# Varying a nanobody against a Ligilactobacillus saerimneri protein

The target was the exonuclease domain-containing protein from Ligilactobacillus saerimneri.

Target sequence: MSHAQMKREQGIGLAEVEQTGLGEVNNAKLNQLLYQLRTQKRHQAQTVMSEQTAAKVLSQPVPAPQPEVTSLVELRQVLNSTAQILILDLEFYGGKGTRVAQLAGQVYGSHERFNYLVFAPEAMTDAQQLKFLKETNLPYLDATKLDLTAVIERVNQFMHRQQIDYILSYDNHLDWRILNEEAKRYHWTPDQCFWKKPQDLDLEAILRQDALAGKTGISLQSLVGLLGINRELPFHQAQNDVTYMARVLQYYAHNINEEII

Starting nanobody: EVQLVESGGGLVQPGGSLRLSCAASGFTFRFYAMSWVRQAPGKGLEWVADIRGVRGSTYYVDSVKGRFTISRDNAKKSLYLQMNSLRAEDTAVYYCARLKNRDPDSREFDHRGQGTLVTVSS

Backbone model:
């Protein structure tokens, strides 16, 4: 996918969203949904903090992080600021002991992006290895240069060039756990762990905490459908999920009416 | 309304030091990249340094690298420029500015303060 194609996808405004067949989503319906989600969130937040959860939080070493973005209002503020946000998604090769298969990212409000497939023959079936070589058009020896350590280095370089302040993702709990396991496996230094430097924006967690009435979240697929965003791209491919997150954020940044709140 | 108020300028001898401050109000300071820019007598504006909001990443024009340090305190909504080893060519009015665009290569500003004068003279 060329930069020009991605620019057009990122540049979808309110009128272009309506033209792409997302239907007639108006501000009143969206604001009503977000109001209902916010009302439910306050009740559920009071019931989530258990004695075990509080004890675990209190026993952890306390880092000195910047203030966390924890509400939809704060999210809209950061989306409308000059903060640099990397929208990120990962995919994995199967099973327990899951290994990273893909990292895709896009800078919010920009055409700067990446999509790295990870060659990890120790975690891939023969069929997966053949598919990788065919899809990348690489011989085996060149494919080995796209191992996870090499991909992590490229992502670190990208984030430095783009001056990334935030990583935004959707339900990233599993992603960070798996990356931390890889960091132990490869003995990466803290400077190599790109996901530990920026502030974390988990869109699913923000929606669940600020808007949803419980511990049950909403999938990205369901959110895209609820907002009337066209679902023409297959889900569960990292570059497509990044595109959907970018569309949700652009829609949210421009379509939330403060008058209802 | 967005307000940026600089202070800390003055007369200093070559090789000396000054610390500039900028107090910000009227916006969520921690979400914005901030800059120092300067204007020497009879010259146009020159970008000096940027600092990103959350991570505090810093970027400098080559002529001040190693001598100047930009910093911020998000709790106090304040931006700083520590200037060491000052030279006569650093003489300028220094402005605190808020970046308009996300593009790290764009140096467009939507707000700046009144400026504070730094004079480096023997």
């Amino acid at each position: 996918m060329s930069h020009a194609q991605m620019k057009r996808e990122q540049g979808i405004g309110l009128a272009e969203v309506e033209q792409t067949g997302l239907g007639e989503v108006n501000n009143a319906k969206l604001n009503q949904l977000l109001y209902q989600l916010r009302t439910q969130k306050r009740h559920q937040a009071q019931t989530v903090m258990s004695e075990q959860t509080a004890a675990k939080v209190l026993s952890q070493p306390v880092p000195a992080p910047q203030p966390e973005v924890t509400s939809l209002v704060e999210l809209r503020q950061v989306l409308n600021s000059t903060a640099q946000i990397l929208i990120l998604d990962l995919e994995f090769y199967g099973g327990k002991g899951t290994r990273v298969a893909q990292l895709a990212g896009q800078v919010y409000g920009s055409h700067e992006r990446f999509n790295y497939l990870v060659f990890a023959p120790e975690a891939m079936t023969d069929a997966q290895q053949l598919k990788f070589l065919k899809e990348t058009n690489l011989p085996y020896l060149d494919a080995t240069k796209l191992d996870l350590t090499a991909v992590i280095e490229r992502v670190n370089q990208f984030m430095h060039r783009q001056q990334i302040d935030y990583i935004l993702s959707y339900d990233n709990h599993l992603d960070w756990r798996i990356l931390n396991e890889e960091a132990k496996r490869y003995h990466w230094t803290p400077d190599q762990c790109f996901w530990k430097k920026p502030q974390d924006l988990d869109l699913e967690a923000i929606l669940r905490q600020d808007a949803l009435a419980g511990k049950t979240g909403i999938s990205l697929q369901s959110l895209v459908g609820l907002l009337g965003i066209n679902r023409e791209l297959p889900f569960h491919q990292a570059q497509n999920d990044v595109t959907y997150m970018a569309r949700v954020l652009q829609y949210y940044a421009h379509n939330i009416n403060e008058e209802i709140i | 309304e967005v307000q940026l108020v600089e202070s800390g300028g003055g007369l200093v001898q070559p090789g000396g030091s000054l610390r500039l401050s900028c107090a910000a109000s009227g916006f969520t300071f921690r979400f914005y990249a901030m800059s120092w820019v300067r204007q020497a007598p009879g010259k146009g504006l020159e970008w000096v340094a940027d600092i990103r909001g959350v991570r505090g990443s810093t970027y400098y024009v080559d002529s001040v690298k190693g001598r100047f340090t930009i910093s911020r305190d998000n709790a106090k909504k304040s931006l700083y420029l520590q200037m060491n080893s000052l030279r006569a060519e650093d003489t300028a009015v220094y402005y605190c500015a808020r970046l308009k665009n996300r593009d790290p290569d764009s140096r467009e500003f939507d707000h700046r303060g009144q400026g504070t004068l730094v004079t480096v003279s023997s």

All structures and binding effects described here were computed, not measured.

## Trial 1: Arg102→Asn

The binder's Arg102 (numbering sequentially along each chain) sat in CDR3. It hydrogen-bonded to the target backbone at Val78, Leu79, Ser81 and Ala83, and rested against Thr82 and Tyr108. Arg102→Asn was predicted to impair binding, so the starting design remained the parent sequence. No reliable pose emerged, but asparagine was plausibly too short to reach those backbone oxygens, and it lacked a positive charge to attract them.

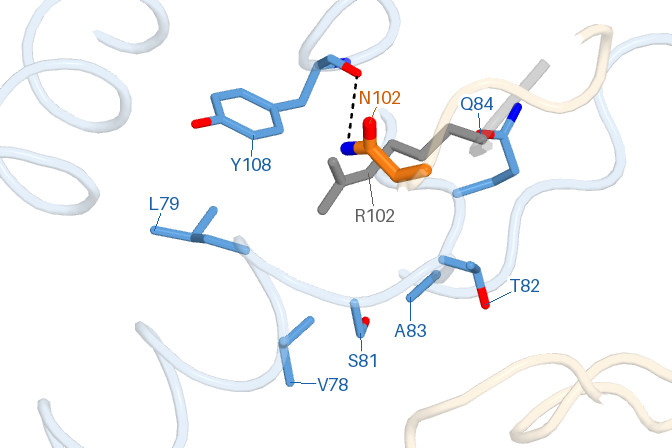
Arg102→Asn, with the old side chain in gray, the new one in orange and target residues, including Val78, Leu79, Ser81 and Ala83, in blue. In every panel, a dashed line is a polar contact in that particular model; the text goes by what most predictions agree on, which may be fewer bonds.

## Trial 2: Tyr32→Ser

Tyr32, in the binder's CDR1, lay against target Ser81. Placed in the parent sequence, Tyr32→Ser shifted predicted binding sharply for the worse and was dropped. The variant could not be positioned with confidence. Serine presumably left bare a surface that the ring had covered.

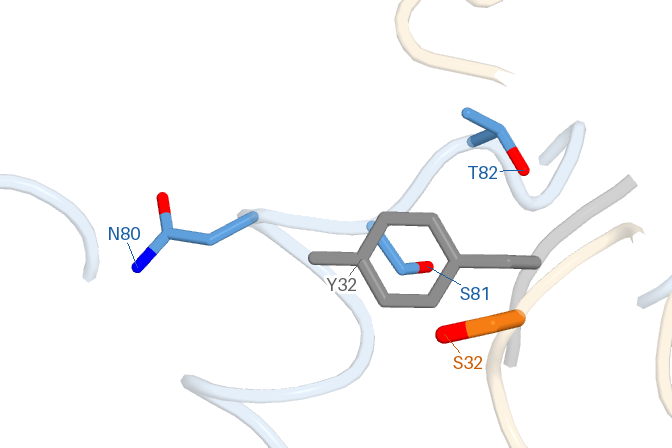
Tyr32→Ser beside target Asn80, Ser81 and Thr82.

## Trial 3: Lys100→His

The binder's Lys100, in CDR3, only grazed target Thr82. The Lys100→His variant was a weaker predicted binder than the parent sequence and was set aside. It had no dependable pose, and so faint an original contact did not explain the loss.

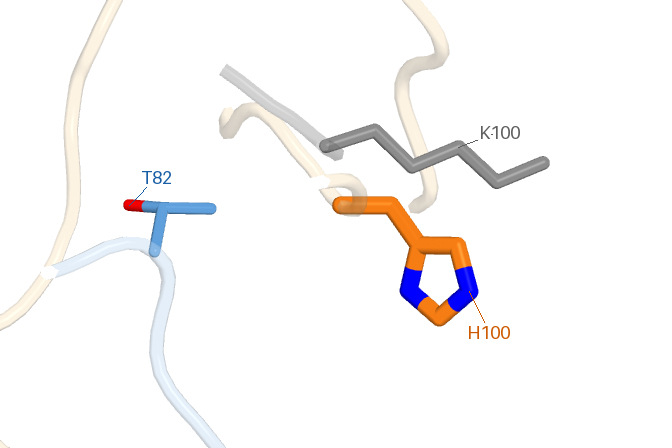
Lys100→His near target Thr82.

## Trial 4: Ala33→Phe, Arg55→Asp and Arg102→Thr

In CDR1, the backbone of Ala33 hydrogen-bonded to target Thr82. Arg55, in CDR2, brushed target Ile164, Asp165, Lys197 and Pro198, while binder Arg102 held the target backbone around Ser81. Given Ala33→Phe, Arg55→Asp and Arg102→Thr together, the binder was expected to bind far worse, and none was kept. Its placement was uncertain. Crowding at 33, a negative charge near target Asp165 and lost hydrogen bonds at 102 were all possible causes, which this trial could not separate.

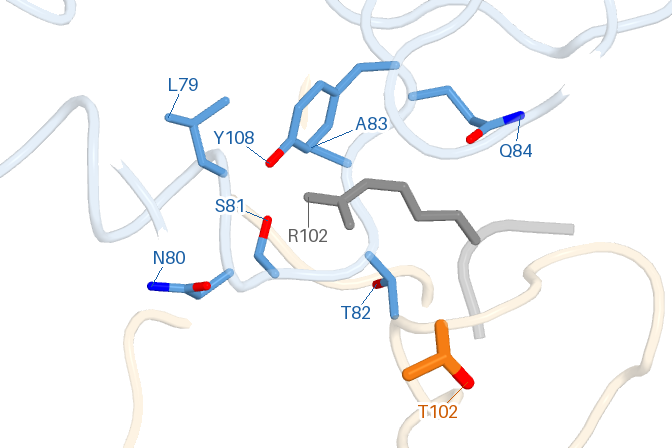
Arg102→Thr laid onto the parent's pose, with target Leu79 through Gln84 and Tyr108.

## Trial 5: Arg102→Leu

Arg102→Leu put a hydrocarbon side chain where CDR3 had donated hydrogen bonds to the target backbone. The variant showed greatly reduced predicted binding and was discarded. No trustworthy pose was found, but leucine's side chain cannot donate hydrogen bonds and likely left the target's carbonyl oxygens without a partner.

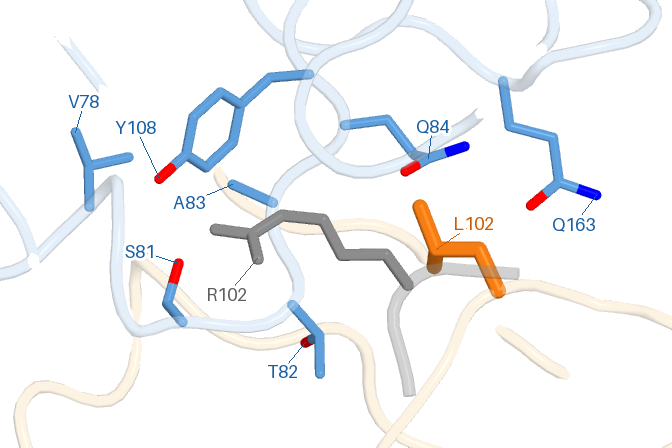
Arg102→Leu laid onto the parent's pose, near target Val78, Ser81, Thr82, Ala83 and Tyr108.

## Trial 6: Arg102→Lys

Arg102→Lys exchanged the guanidinium group facing that same stretch of target backbone for an amine. It was predicted to improve binding, and the variant became the parent sequence. Lys102 hydrogen-bonded to the backbone of target Leu79, Ser81 and Ala83 and leaned on Thr82. Elsewhere, binder Arg52 gained a salt bridge with target Asp165. Lysine kept the reach and charge that asparagine, threonine and leucine lacked, and its compact tip may have fitted among the carbonyls more easily than arginine's.

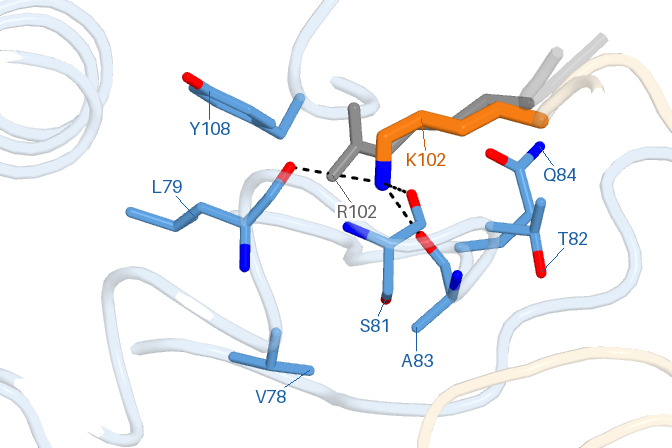
Arg102→Lys among target Val78, Leu79, Ser81, Thr82, Ala83 and Tyr108.

## Trial 7: Phe31→Ser

Phe31, in CDR1, nestled against target Val69, Gln77, Val78 and Tyr166, while its backbone hydrogen-bonded to Ser81 and Ala83. In the parent sequence, Phe31→Ser caused a large unfavorable shift in computed binding and was rejected. The new contacts could not be assigned reliably. A small polar side chain probably could not replace the ring on this largely nonpolar patch.

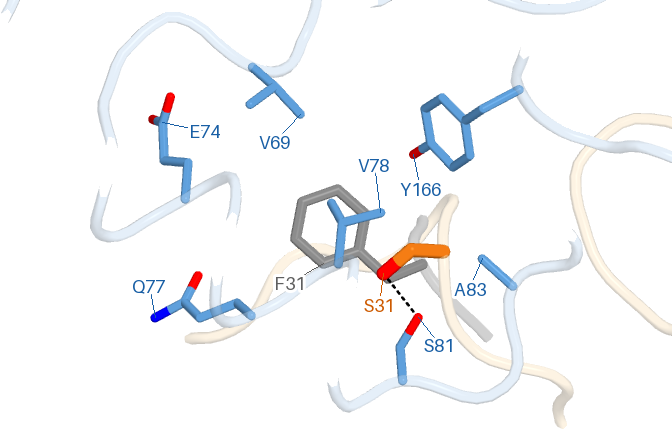
Phe31→Ser facing target Val69, Gln77, Val78 and Tyr166.

## Trial 8: Ala33→Val

The binder's Ala33 met target Thr82 through a hydrogen bond from the CDR1 backbone. The Ala33→Val variant was a stronger predicted binder and became the parent sequence. Valine kept that bond and also packed against Thr82, although binder Arg55 lost its packing with target Lys197 and Pro198. The extra methyl groups likely filled a small gap, perhaps one too tight for the phenylalanine of trial 4.

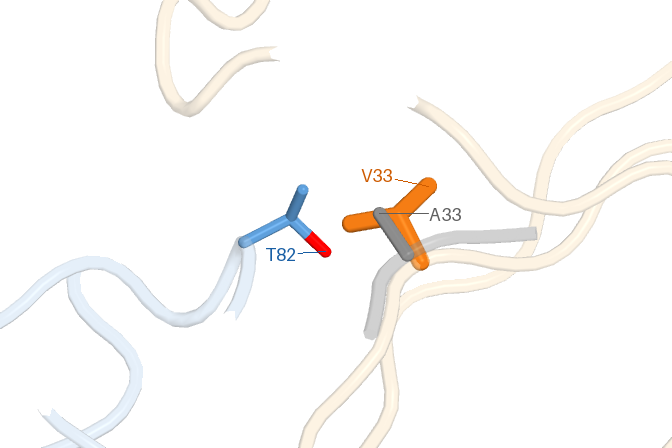
Ala33→Val next to target Thr82.

## Trial 9: Arg55→Val

By this point, Arg55 in CDR2 hydrogen-bonded to the backbone of target Ile164 and lay against Asp165. Given Arg55→Val, the binder was expected to bind better, and the change was carried forward. Valine gave up the hydrogen bond but contacted both Asp165 and Lys197 of the target. A compact, neutral side chain may have sat more comfortably beside that lysine than another positive charge did.

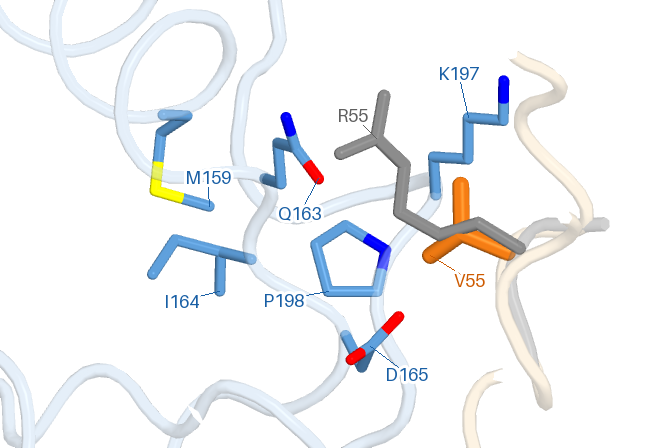
Arg55→Val with target Ile164, Asp165, Lys197 and Pro198.

## Trial 10: Thr28→Ser

Thr28, in CDR1, hydrogen-bonded to target Gln77. The Thr28→Ser variant showed reduced computed binding, so threonine stayed. Serine only skimmed Gln77, and binder Lys102 lost its packing against target Ser81. Threonine's methyl group may have helped hold the hydroxyl in position.

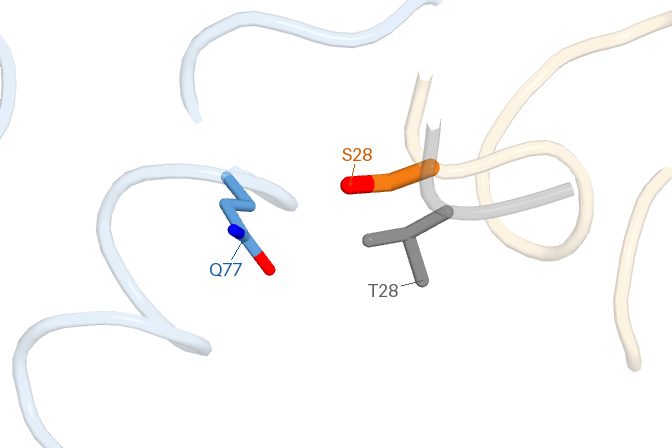
Thr28→Ser beside target Gln77.

## Trial 11: Arg30→Val, Val55→Gln and Lys100→Ser

Arg30, in CDR1, rested on target Pro67 and formed a salt bridge with Glu74. Binder Val55 contacted target Asp165 and Lys197, and binder Lys100 lightly touched target Thr82. Together, Arg30→Val, Val55→Gln and Lys100→Ser were predicted to impair binding severely, and the parent sequence stood. With no reliable pose and none of these changes tested alone, the loss could not be pinned on any one of them.

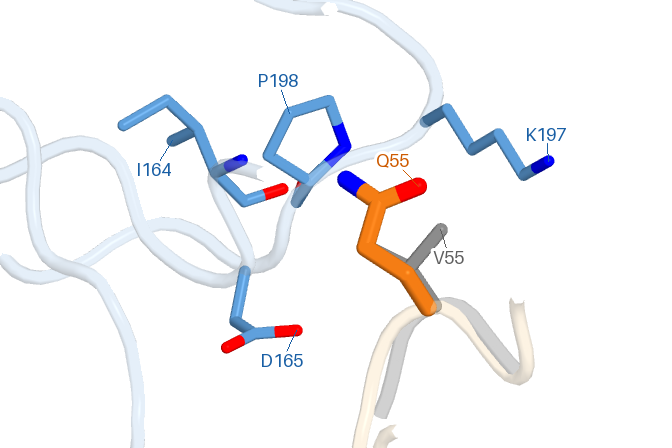
Val55→Gln laid onto the parent's pose, with target Ile164, Asp165, Lys197 and Pro198.

## Trial 12: Arg30→His, Phe31→Tyr and Val55→Met

These changes replaced the binder's arginine paired with target Glu74, its ring against target Val69, Gln77, Val78 and Tyr166, and its valine beside target Asp165 and Lys197. Placed in the parent sequence, Arg30→His, Phe31→Tyr and Val55→Met shifted predicted binding favorably, and all were adopted.

His30 lost the salt bridge and only brushed target Gln66, Pro67 and Tyr166. Tyr31 kept the backbone hydrogen bonds and the packing with target Gln77 and Val78. Met55 lay along target Lys197 and Pro198, and its backbone hydrogen-bonded to Asp165. Binder Val54 also gained contact with Asp165, while binder Thr28 lost its bond to Gln77 and binder Lys102 its packing against Ser81. A closer fit of CDR2 may have outweighed these losses, though no single change could be credited.

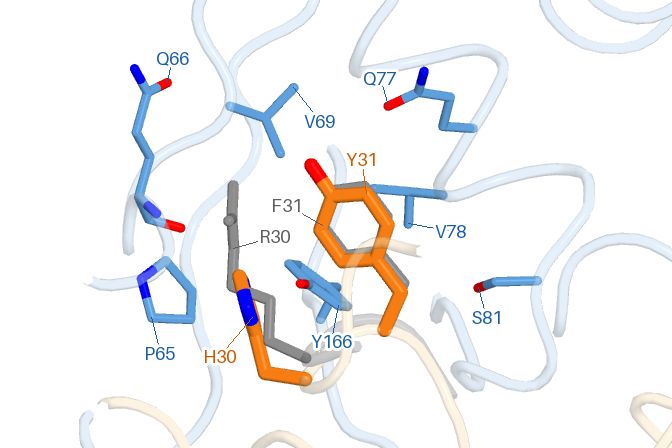
Phe31→Tyr and Arg30→His near target Gln66, Val69, Gln77, Val78 and Tyr166.

## Trial 13: Tyr31→Lys

The binder's Tyr31 covered target Gln77 and Val78. The Tyr31→Lys variant was a much weaker predicted binder than the parent sequence and was dropped. Its pose was uncertain. As with serine, losing the ring was the likely problem, and burying a charge against valine may have added to it.

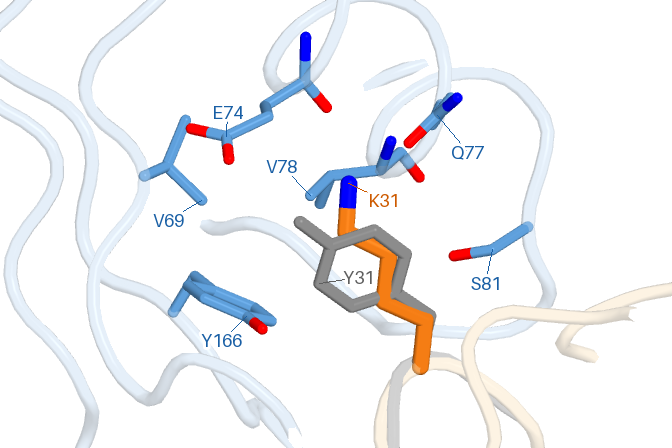
Tyr31→Lys laid onto the parent's pose, near target Val69, Glu74, Gln77 and Val78.

## Trial 14: Tyr32→His

Tyr32 of CDR1 now lay across both Ser81 and Thr82 of the target. Given Tyr32→His, the binder was expected to bind worse, so tyrosine was retained. Histidine packed against Ser81 but not Thr82. Elsewhere, binder Met55 gained packing with target Asp165, and the backbone of binder Lys102 bonded to target Gln84. The loss was milder than serine's in an earlier parent, suggesting that a smaller ring supplied part of the needed coverage.

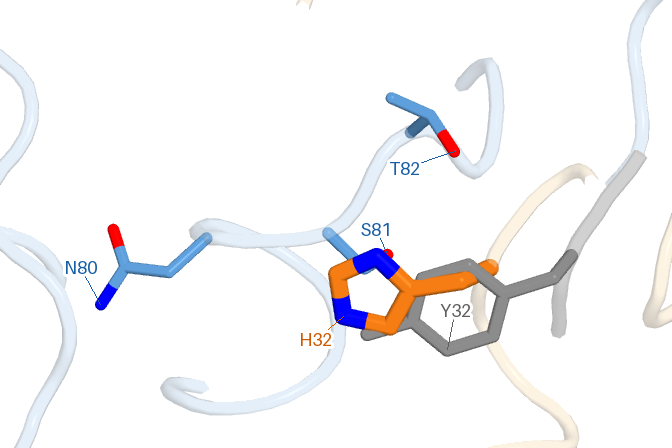
Tyr32→His beside target Asn80, Ser81 and Thr82.

## Trial 15: Val54→His

Val54, in CDR2, was tucked against target Asp165, Tyr166 and Gln199. The Val54→His variant showed greatly reduced predicted binding and was rejected. Histidine touched target Asp165, Pro198 and Gln199 and hydrogen-bonded to the backbone of Lys197 and Gln199, but no longer packed against Tyr166. Binder Met55 lost its backbone bond to Asp165 and its packing with Pro198. The polar ring seemingly made its new bonds at the expense of the loop's fit.

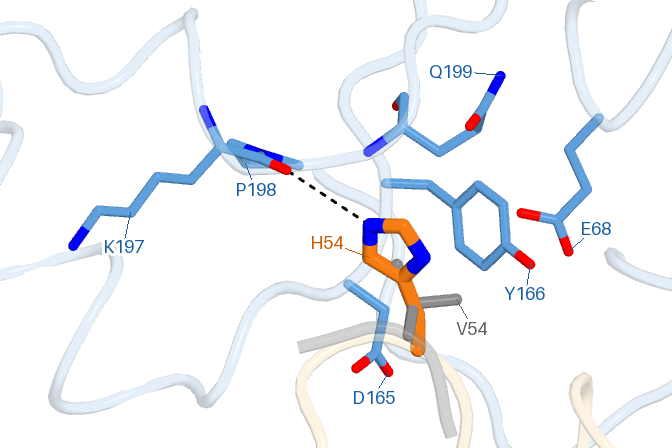
Val54→His among target Asp165, Tyr166, Lys197, Pro198 and Gln199.

## Trial 16: Val54→Ile

Val54→Ile added a carbon to the same binder side chain beside target Asp165, Tyr166 and Gln199. It was predicted to make no real difference to binding, and valine stayed. Isoleucine kept those contacts and reached target Gln66, while binder Met55 gained packing with target Asp165. The site appeared to accept either branched hydrocarbon without rewarding the extra size.

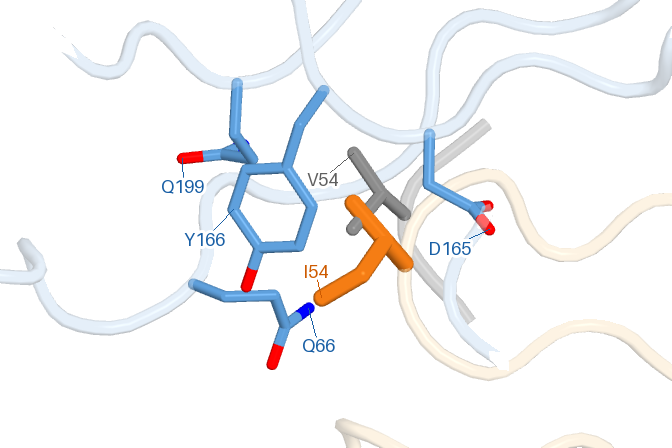
Val54→Ile with target Gln66, Asp165, Tyr166 and Gln199.

## The final design and what the target wants

The best design came from trial 12 and was predicted to bind far better than the start. Relative to the starting nanobody, it carried Arg30→His, Phe31→Tyr, Ala33→Val, Arg55→Met and Arg102→Lys.

Final sequence: EVQLVESGGGLVQPGGSLRLSCAASGFTFHYYVMSWVRQAPGKGLEWVADIRGVMGSTYYVDSVKGRFTISRDNAKKSLYLQMNSLRAEDTAVYYCARLKNKDPDSREFDHRGQGTLVTVSS

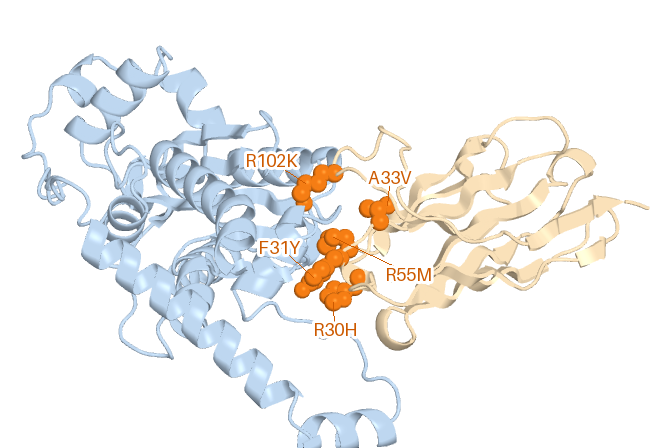
The whole final complex, with the target in pale blue, the binder in pale orange and the side chains that differ from the start as orange spheres.

The predictions favored a binder that gripped the target from Gln77 to Ala83, where a helix runs into a loop. Binder position 102 called for a long, positively charged hydrogen-bond donor, with lysine ahead of arginine. Positions 31 and 32 favored large aromatic rings: phenylalanine or tyrosine at 31, and tyrosine at 32. Position 33 did best with valine, which joined binder Leu99 against target Thr82.

A second patch spanned target Gln163 to Tyr166 and Lys197 to Gln199. Here the predictions favored valine or isoleucine at binder position 54 and a nonpolar residue at 55, although methionine was only tested alongside other changes. Binder Arg52, Tyr59 and Pro104 all met target Gln163, and Arg52 also paired with target Asp165, but these positions were never varied.

The predictions argued against shorter, neutral residues at binder position 102, losing or shrinking the rings at 31 and 32, histidine at 54 or 100, and serine at 28. Overall, they favored snug nonpolar packing that preserved the backbone hydrogen bonds around target Thr82 and Asp165.